# Mutating a minibinder against a 2OG-Fe(II) oxygenase

The target was a 2OG-Fe(II) oxygenase from Alphaproteobacteria, possibly a single domain of it: MRTLTGDDACAYADAQATRYRPGDFLTAHDDDVAGKHRLYAYVLNFTPAWRPDWGGLLAFHDADGHVSEAYTPTFNALNIFRVPQQHAVTQVASFAGAQRFSITGWIRER

The starting design was a 66-residue minibinder: MKDNYYTVEIDDERAREMMDIIKEAFESDNASGTIFSFSEEMQREIMDFIFRVIVDKKFKDEGFRQ

In silico complex, binder last:
């Protein structure tokens, strides 16, 4: 709390917990909400020892519909990206040995 | 240089506390989906952690670079 108060010139942050189990996914979107622009989105990953072949990747899409980059949701990884940006969470494989746990949210100026 | 990815330095004890909070949140719910909204008290604790870890130096510098 004191850190937020001492740095109140920066931004507000929202936080949600997410859990993706085998079979869970999030289809492509850009986080752009009409009438308000979020500055950044973030995903902070908490699952230890995530393997890339388990899926659950944070995948960014280019204008042609190709995956330009994808990131394994490893422990100690923060993905932070500007809004708008097309992205998805690929389906977690049926054989995944863990659940994908993260905290996600947005950084806003006000 | 990647503009959309940062490695966060997470203190192991703090990260385990956050993982326990997340697991408890989903266990206390009827497993109703992929998203859990935090209580006001829990959200304050998580937001303090998030701002300390990601907003302190690196994000503030990038957020205000012109």
């Amino acid at each position: 709390m004191r850190t937020l108060t001492g740095d109140d010139a920066c931004a507000y942050a929202d936080a949600q917990a997410t859990r993706y189990r085998p079979g869970d996914f999030l289809t492509a979107h850009d986080d752009d909400v009409a009438g308000k622009h979020r500055l950044y989105a973030y995903v902070l990953n908490f699952t230890p020892a995530w393997r890339p072949d388990w899926g659950g990747l944070l995948a960014f899409h280019d204008a042609d519909g190709h995956v330009s980059e994808a990131y394994t949701p490893t422990f100690n990884a923060l993905n932070i990206f500007r809004v708008p940006q097309q992205h998805a969470v690929t389906q977690v494989a049926s054989f995944a040995g863990a659940q994908r746990f993260s905290i996600t949210g947005w950084i806003r100026e006000r | 240089m990647k503009d959309n990815y940062y490695t966060v330095e997470i203190d192991d004890e703090r990260a385990r506390e956050m993982m326990d909070i997340i697991k408890e949140a989903f266990e206390s719910d009827n497993a109703s989906g992929t998203i859990f909204s935090f209580s006001e008290e829990m959200q304050r604790e998580i937001m303090d952690f998030i701002f300390r870890v990601i907003v302190d130096k690196k994000f503030k510098d990038e957020g205000f670079r012109q």

The site consisted mostly of β-strands and their neighboring loops. The binder's short N-terminal strand ran alongside target Asn76 and Leu78, and its first helix covered target Phe46, Phe75 and Phe101. A binder loop then followed target Ala15 to Arg19, leading into a second helix that rested on target Ala13, Tyr42 and Ile103.

All structures and binding effects described here were computed, not measured. Each round mutated the best design so far, initially the starting design.

## Round 1: N4T + F26R

Binder Asn4, in the N-terminal loop, hydrogen-bonded to target Tyr71 and touched Phe81. Binder Phe26, in the first helix, lay across target Ala17, Thr18 and Arg19.

The predicted interface was far worse than that of the starting design, and the pair was dropped. The variant could not be placed reliably on the target. Arginine may have brought an unwelcome positive charge near target Arg19, although losing the Asn4 side chain could also have mattered.

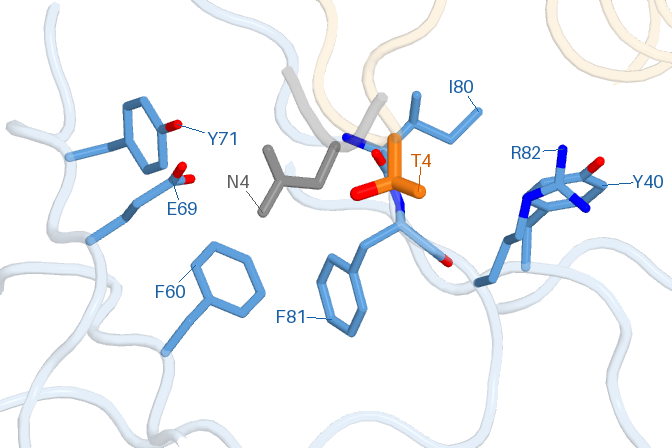
N4T overlaid on the earlier pose, with the old side chain gray, the new one orange, and target residues including Tyr71 and Phe81 blue. Only one of the repeated predictions is pictured each time, with dashes for its possible hydrogen bonds; the text counts only contacts that most of the models share.

## Round 2: N4Y + M47F

Aromatic rings replaced binder Asn4, beside target Tyr71 and Phe81, and binder Met47, which touched target Ala13 from the second helix.

The computed effect on binding was neutral, so neither mutation was kept. Tyr4 still touched target Phe81 and traded the Tyr71 hydrogen bond for a backbone bond to Ile80. Phe47 reached target Ala11, Ala13 and Ile107, while binder Phe51 lost its contact with Ala13. The gains and losses may have canceled.

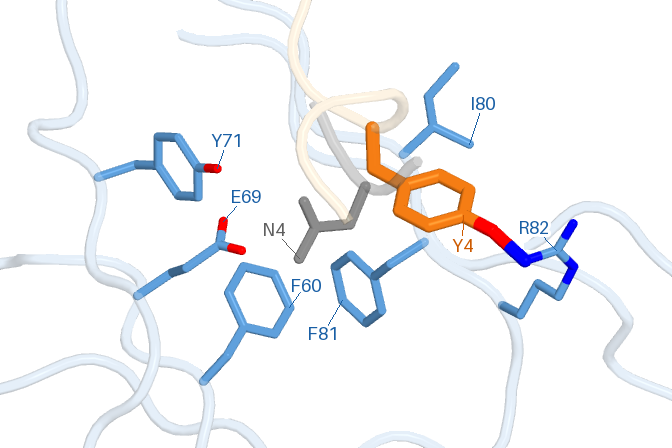
N4Y with target Tyr71, Ile80 and Phe81.

## Round 3: I10N + M47I

Binder Ile10, in the loop after the strand, rested against target Asn76 and hydrogen-bonded to it through its backbone. Binder Met47 touched target Ala13.

Predicted affinity was roughly preserved, and the starting design stayed. Asn10 had no steady partner, whereas Ile47 touched target Ala13 and Asp14. New contacts elsewhere, including binder Ala15 against target Asn76, perhaps made up for the loss.

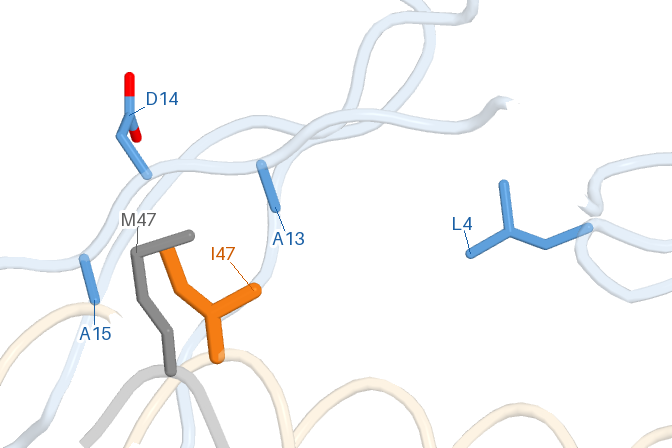
M47I with target Ala13, Asp14 and Ala15.

## Round 4: R52G + F59P

Neither binder Arg52, in the second helix, nor Phe59, in the following loop, had a lasting contact with the target.

The modelled interface was about as good as that of the best design so far, and the pair was set aside. Gly52 and Pro59 found no steady partners either. Glycine loosens a backbone and proline restricts it, but these positions probably contributed too little in this pose for that to matter.

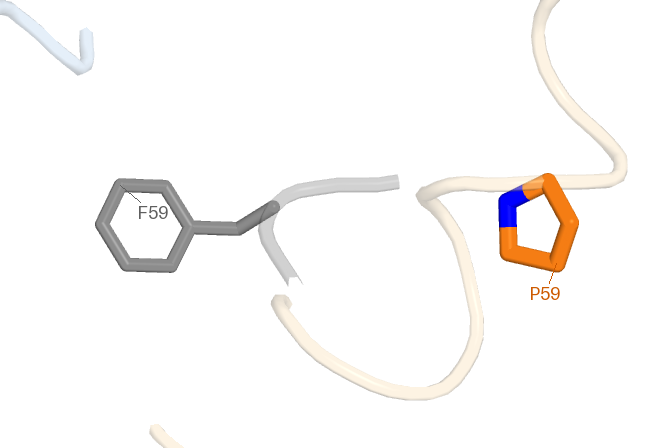
F59P, with the old binder overlaid on the new pose and no target residue near enough to draw.

## Round 5: I35P

Binder Ile35 touched target Gln16. Its loop neighbors, Thr34 and Phe36, formed backbone hydrogen bonds with target Arg19 and Ala17.

The prediction for binding was unfavorable, and I35P was rejected. No dependable pose emerged. Proline lacks an amide hydrogen and limits backbone angles, so it may have distorted a stretch that needed to lie extended along the target strand.

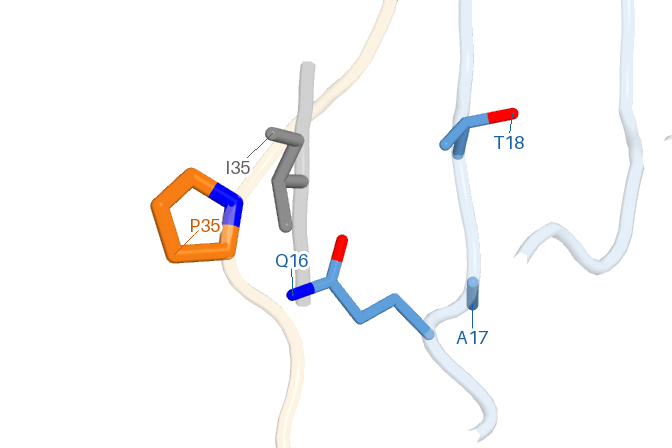
I35P overlaid on the earlier pose, with target Gln16, Ala17 and Thr18.

## Round 6: F26L + F59Y

Binder Phe26, which covered target Ala17 to Arg19, became leucine. Binder Phe59, which had no steady partner, gained a hydroxyl group.

Predicted affinity fell, and both mutations were discarded. The binder's placement was uncertain. Since only position 26 had been in steady contact, a reasonable inference was that leucine, although hydrophobic, could not reproduce the broad, flat face of the ring. F59Y was not tested separately, however.

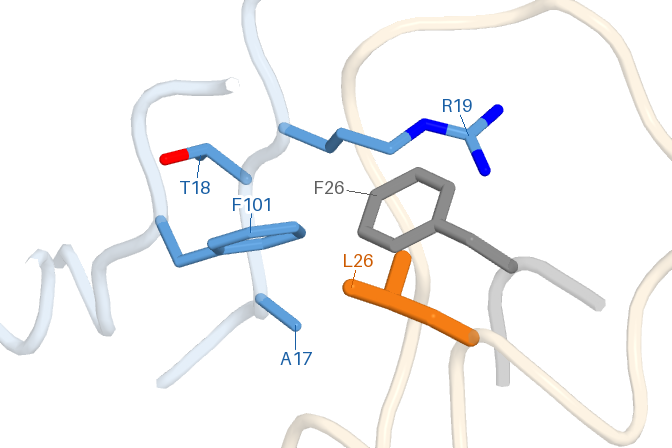
F26L with target Ala17, Thr18, Arg19 and Phe101.

## Round 7: Y6E + E62I

Tyr6, in the binder's strand, paired its backbone with target Leu78 and leaned on Ile80. Glu62, in the binder's tail, made no consistent contact.

The interface was predicted to be much worse than that of the best design so far, which stayed in place. With no trustworthy pose, the cause could only be inferred. Glutamate would have put a charge against a hydrophobic patch, where shedding its water is costly.

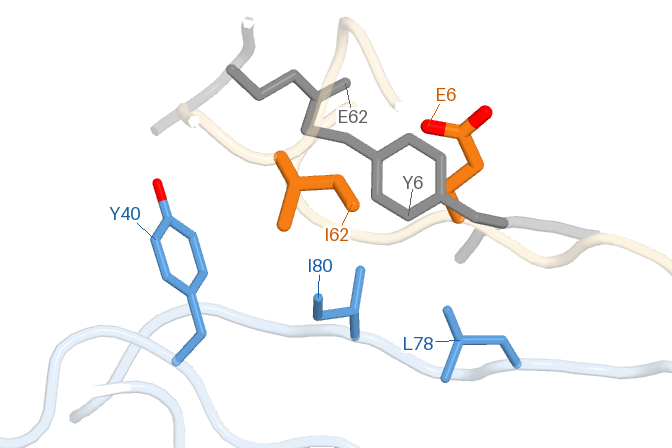
Y6E + E62I overlaid on the earlier pose, with target Tyr40, Leu78 and Ile80.

## Round 8: F26M + F38Y

Two binder rings shared one target segment: helix residue Phe26 covered Ala17 to Arg19, and loop residue Phe38 covered Ala15 to Ala17.

The computed effect on binding was strongly unfavorable, and the pair was dropped. The variant had no well-defined position on the target. Flexible methionine may have packed less well than a ring, and tyrosine's hydroxyl may have lacked room or a partner. Either or both could have been responsible.

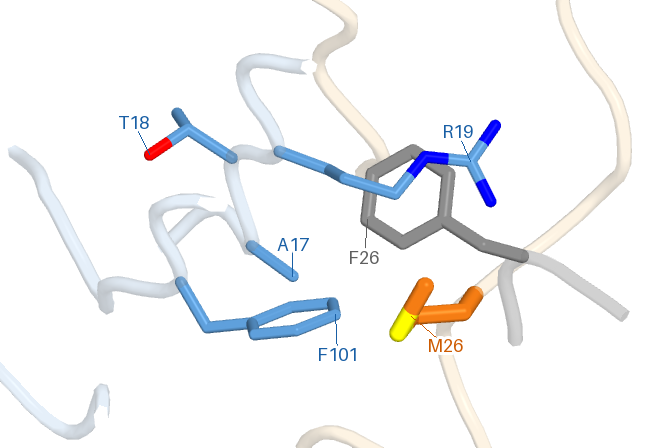
F26M with target Ala17, Thr18, Arg19 and Phe101.

## Round 9: T34R + F51L

Binder loop residue Thr34 paired its backbone with target Arg19 and also touched Asp24. Binder Phe51, in the second helix, lay against target Tyr12 and Ala13.

Expected affinity held about level, and the mutations were not adopted. Arg34 kept the backbone bond and added a hydrogen bond to target Tyr20, while Leu51 only grazed target Ala11. Farther away, binder Tyr6 gained a backbone bond with target Ile80. Added hydrogen bonds may have offset poorer packing.

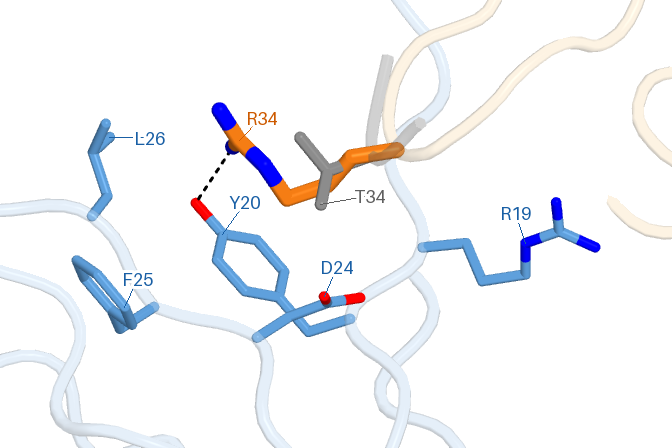
T34R with target Arg19, Tyr20 and Asp24.

## Round 10: V8I

Val8, in the binder's strand, made backbone hydrogen bonds to target Asn76 and touched Leu78.

The predicted interface was about equal to that of the best design so far, so valine stayed. Ile8 retained target Leu78 but lost the Asn76 bonds, while binder Ser32 gained one to target Arg21. Both side chains are hydrophobic and β-branched, which probably made either suitable for this strand.

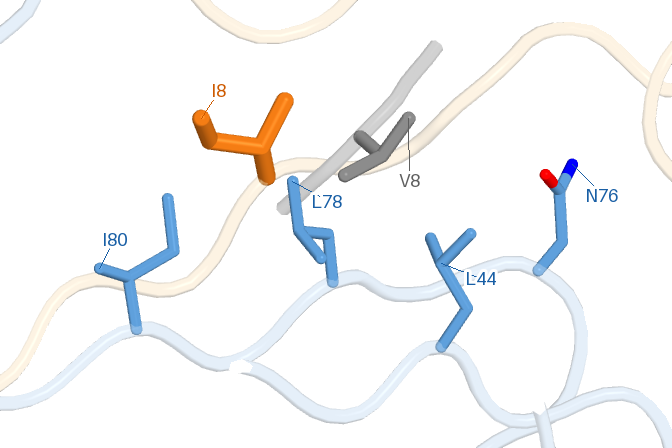
V8I with target Leu44, Asn76 and Leu78.

## Round 11: Y6N + F38D

Small polar residues replaced binder Tyr6, beside target Leu78 and Ile80, and binder Phe38, over target Ala15 to Ala17.

The binding prediction was very unfavorable, and neither mutation survived. New contacts could not be assigned with confidence. Removing both rings plausibly uncovered two separate patches, and aspartate introduced a charge where the target's Ala15 to Ala17 offered no opposite one.

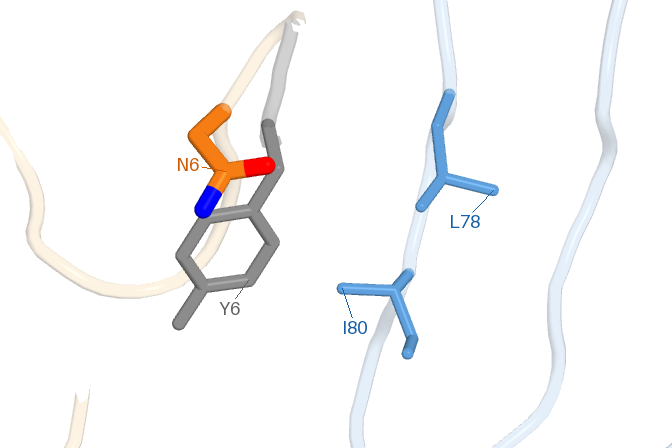
Y6N overlaid on the earlier pose, with target Leu78 and Ile80.

## Round 12: F38Q + R52Q

Glutamine replaced both binder Phe38, which covered target Ala15 to Ala17, and binder Arg52, which had no steady partner.

Predicted affinity dropped sharply, and the pair was rejected. The pose was unresolved. Position 52 had tolerated glycine in round 4, so suspicion fell mainly on F38Q: even an uncharged polar side chain seemed a poor substitute for the nonpolar ring.

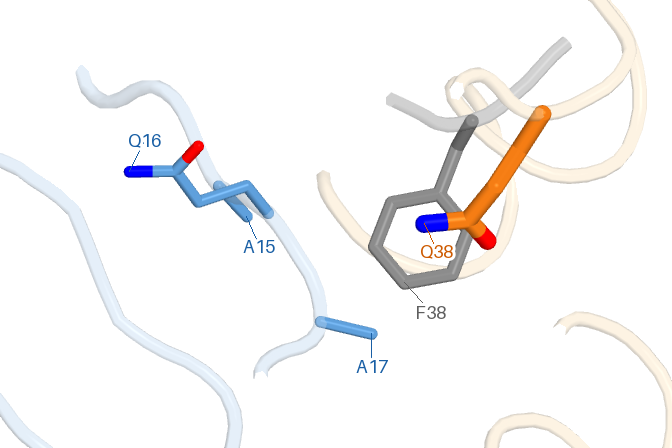
F38Q with target Ala15, Gln16 and Ala17.

## Round 13: Y5R + Y6W

Binder Tyr5, just before the strand, touched target Tyr71, Ala77 and Asn79. Binder Tyr6 paired with target Leu78 and leaned on Ile80.

The modelled interface was better than that of the starting design, making this the best design so far. Arg5 formed a salt bridge with target Glu69, hydrogen-bonded to Gln85 and touched Phe60 and Phe81. Trp6 contacted target Tyr40, Ile80, Phe81 and Arg82, and its backbone now paired with Ile80.

The binder's strand had apparently slid two residues along the target. The larger ring and the charge pair may both have favored that alignment, but their contributions were not separated.

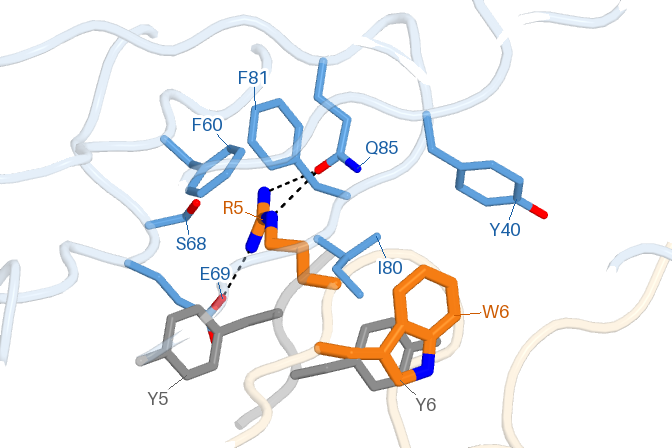
Y5R + Y6W, with the old binder overlaid on the new pose near target Tyr40, Glu69, Ile80 and Gln85.

## Round 14: F36M

Binder loop residue Phe36 engaged the target through a backbone hydrogen bond with Ala17.

The computed call on binding was neutral, and phenylalanine was retained. Met36 made the same bond, with some contacts shifting nearby. The side chain probably mattered little because the main chain supplied the interaction.

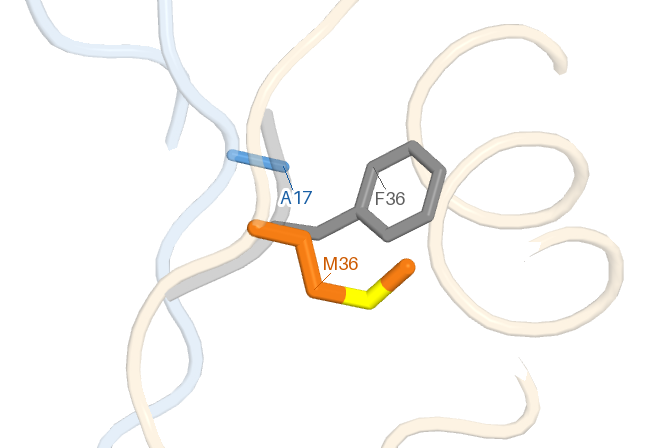
F36M with target Ala17.

## Round 15: I22G + I50L

Binder Ile22, in the first helix, sat among target Ala17, Phe46, Phe101 and Ile103. Binder Ile50, in the second, now touched target Tyr42 and Leu78.

Predicted affinity was essentially preserved, and the pair was not carried forward. Gly22 only brushed target Ala17 and Ile103, while Leu50 kept both partners and added target Ile107. Removing a well-packed side chain from a helix is usually costly, and the contacts did not fully explain this tolerance.

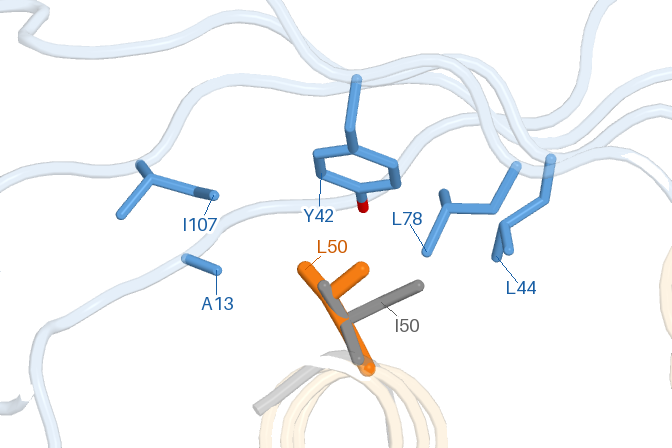
I50L with target Tyr42, Leu78 and Ile107.

## Round 16: M47S

In the best design so far, Met47 of the second helix rested on target Tyr12 and Ala13.

The predicted interface improved, and M47S was kept alongside Y5R + Y6W. Ser47 still touched target Ala13 and also hydrogen-bonded to its backbone, while binder Ile54 gained a contact with target Leu4. A small hydroxyl probably suited this accessible backbone. Methionine could offer no comparable bond, nor could the phenylalanine and isoleucine tried in earlier neutral pairs.

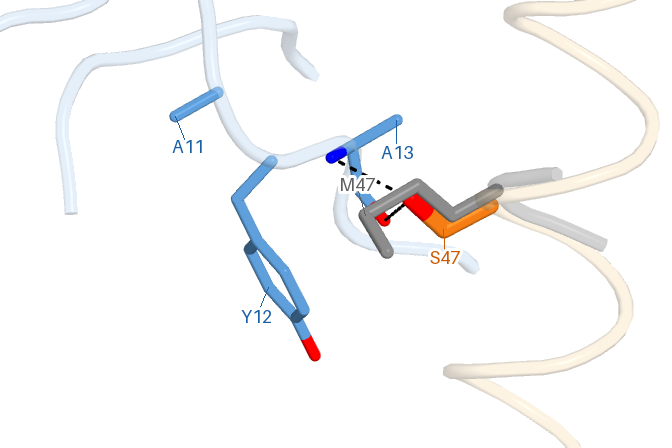
M47S with target Ala11, Tyr12 and Ala13.

## Round 17: R5V + I22V

Binder Arg5 held the salt bridge to target Glu69, bonded to Gln85 and touched Phe60 and Phe81. Binder Ile22 contacted target Ala17, Phe46, Phe101 and Ile103.

The computed effect on binding was favorable, and both mutations were kept. Val5 nestled against target Phe60, Tyr71, Asn79 and Phe81, while Val22 retained all four partners. Binder Asn4 exchanged its backbone bonds to target Arg82 and Gln85 for one to Glu69.

A compact hydrophobic residue may have suited the aromatic cluster well enough to outweigh the lost salt bridge, although I22V could also have contributed.

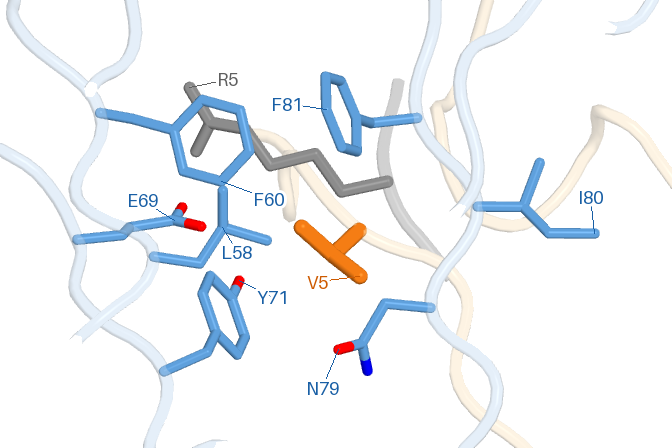
R5V with target Phe60, Glu69, Tyr71 and Phe81.

## The final design

The best design overall carried Y5V + Y6W + I22V + M47S relative to the start: MKDNVWTVEIDDERAREMMDIVKEAFESDNASGTIFSFSEEMQREISDFIFRVIVDKKFKDEGFRQ

Its predicted binding was far better than that of the starting design, and its interface was modelled with confidence. The binder's tail also took part, with Phe59 against target Tyr40 and Ile80, and Asp61 in a salt bridge with target Arg82.

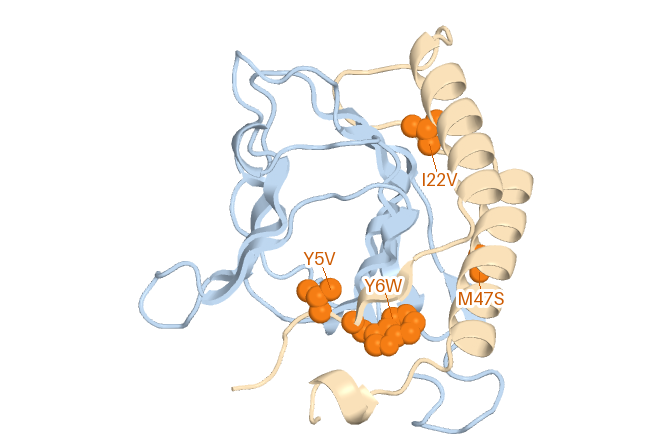
The final complex, with the target pale blue, the binder pale orange and the side chains of Y5V + Y6W + I22V + M47S as orange spheres.

## What this target wanted from a binder

The predictions favored backbone pairing along two target segments: binder positions 6, 8 and 10 with Ile80, Leu78 and Asn76, and binder positions 34 and 36 with Arg19 and Ala17. Positions 8, 10, 34 and 36 accepted the substitutions tried.

Around that framework, the favored binder had valine at 5 against the target's aromatic cluster, a large aromatic at 6, and phenylalanines at 26 and 38 over target Ala15 to Arg19. These preferences all rested on paired mutations. The only gain traced to a single mutation came from serine at 47, which bonded to the backbone of target Ala13. Hydrophobic helix residues at binder positions 18, 19, 22, 46, 50 and 51 completed the interface, with room for a smaller side chain at 22.

The predictions argued against proline at binder position 35, small polar or acidic residues at 6, and replacing either Phe26 or Phe38, since every variant that did so fared worse, even with conservative substitutes.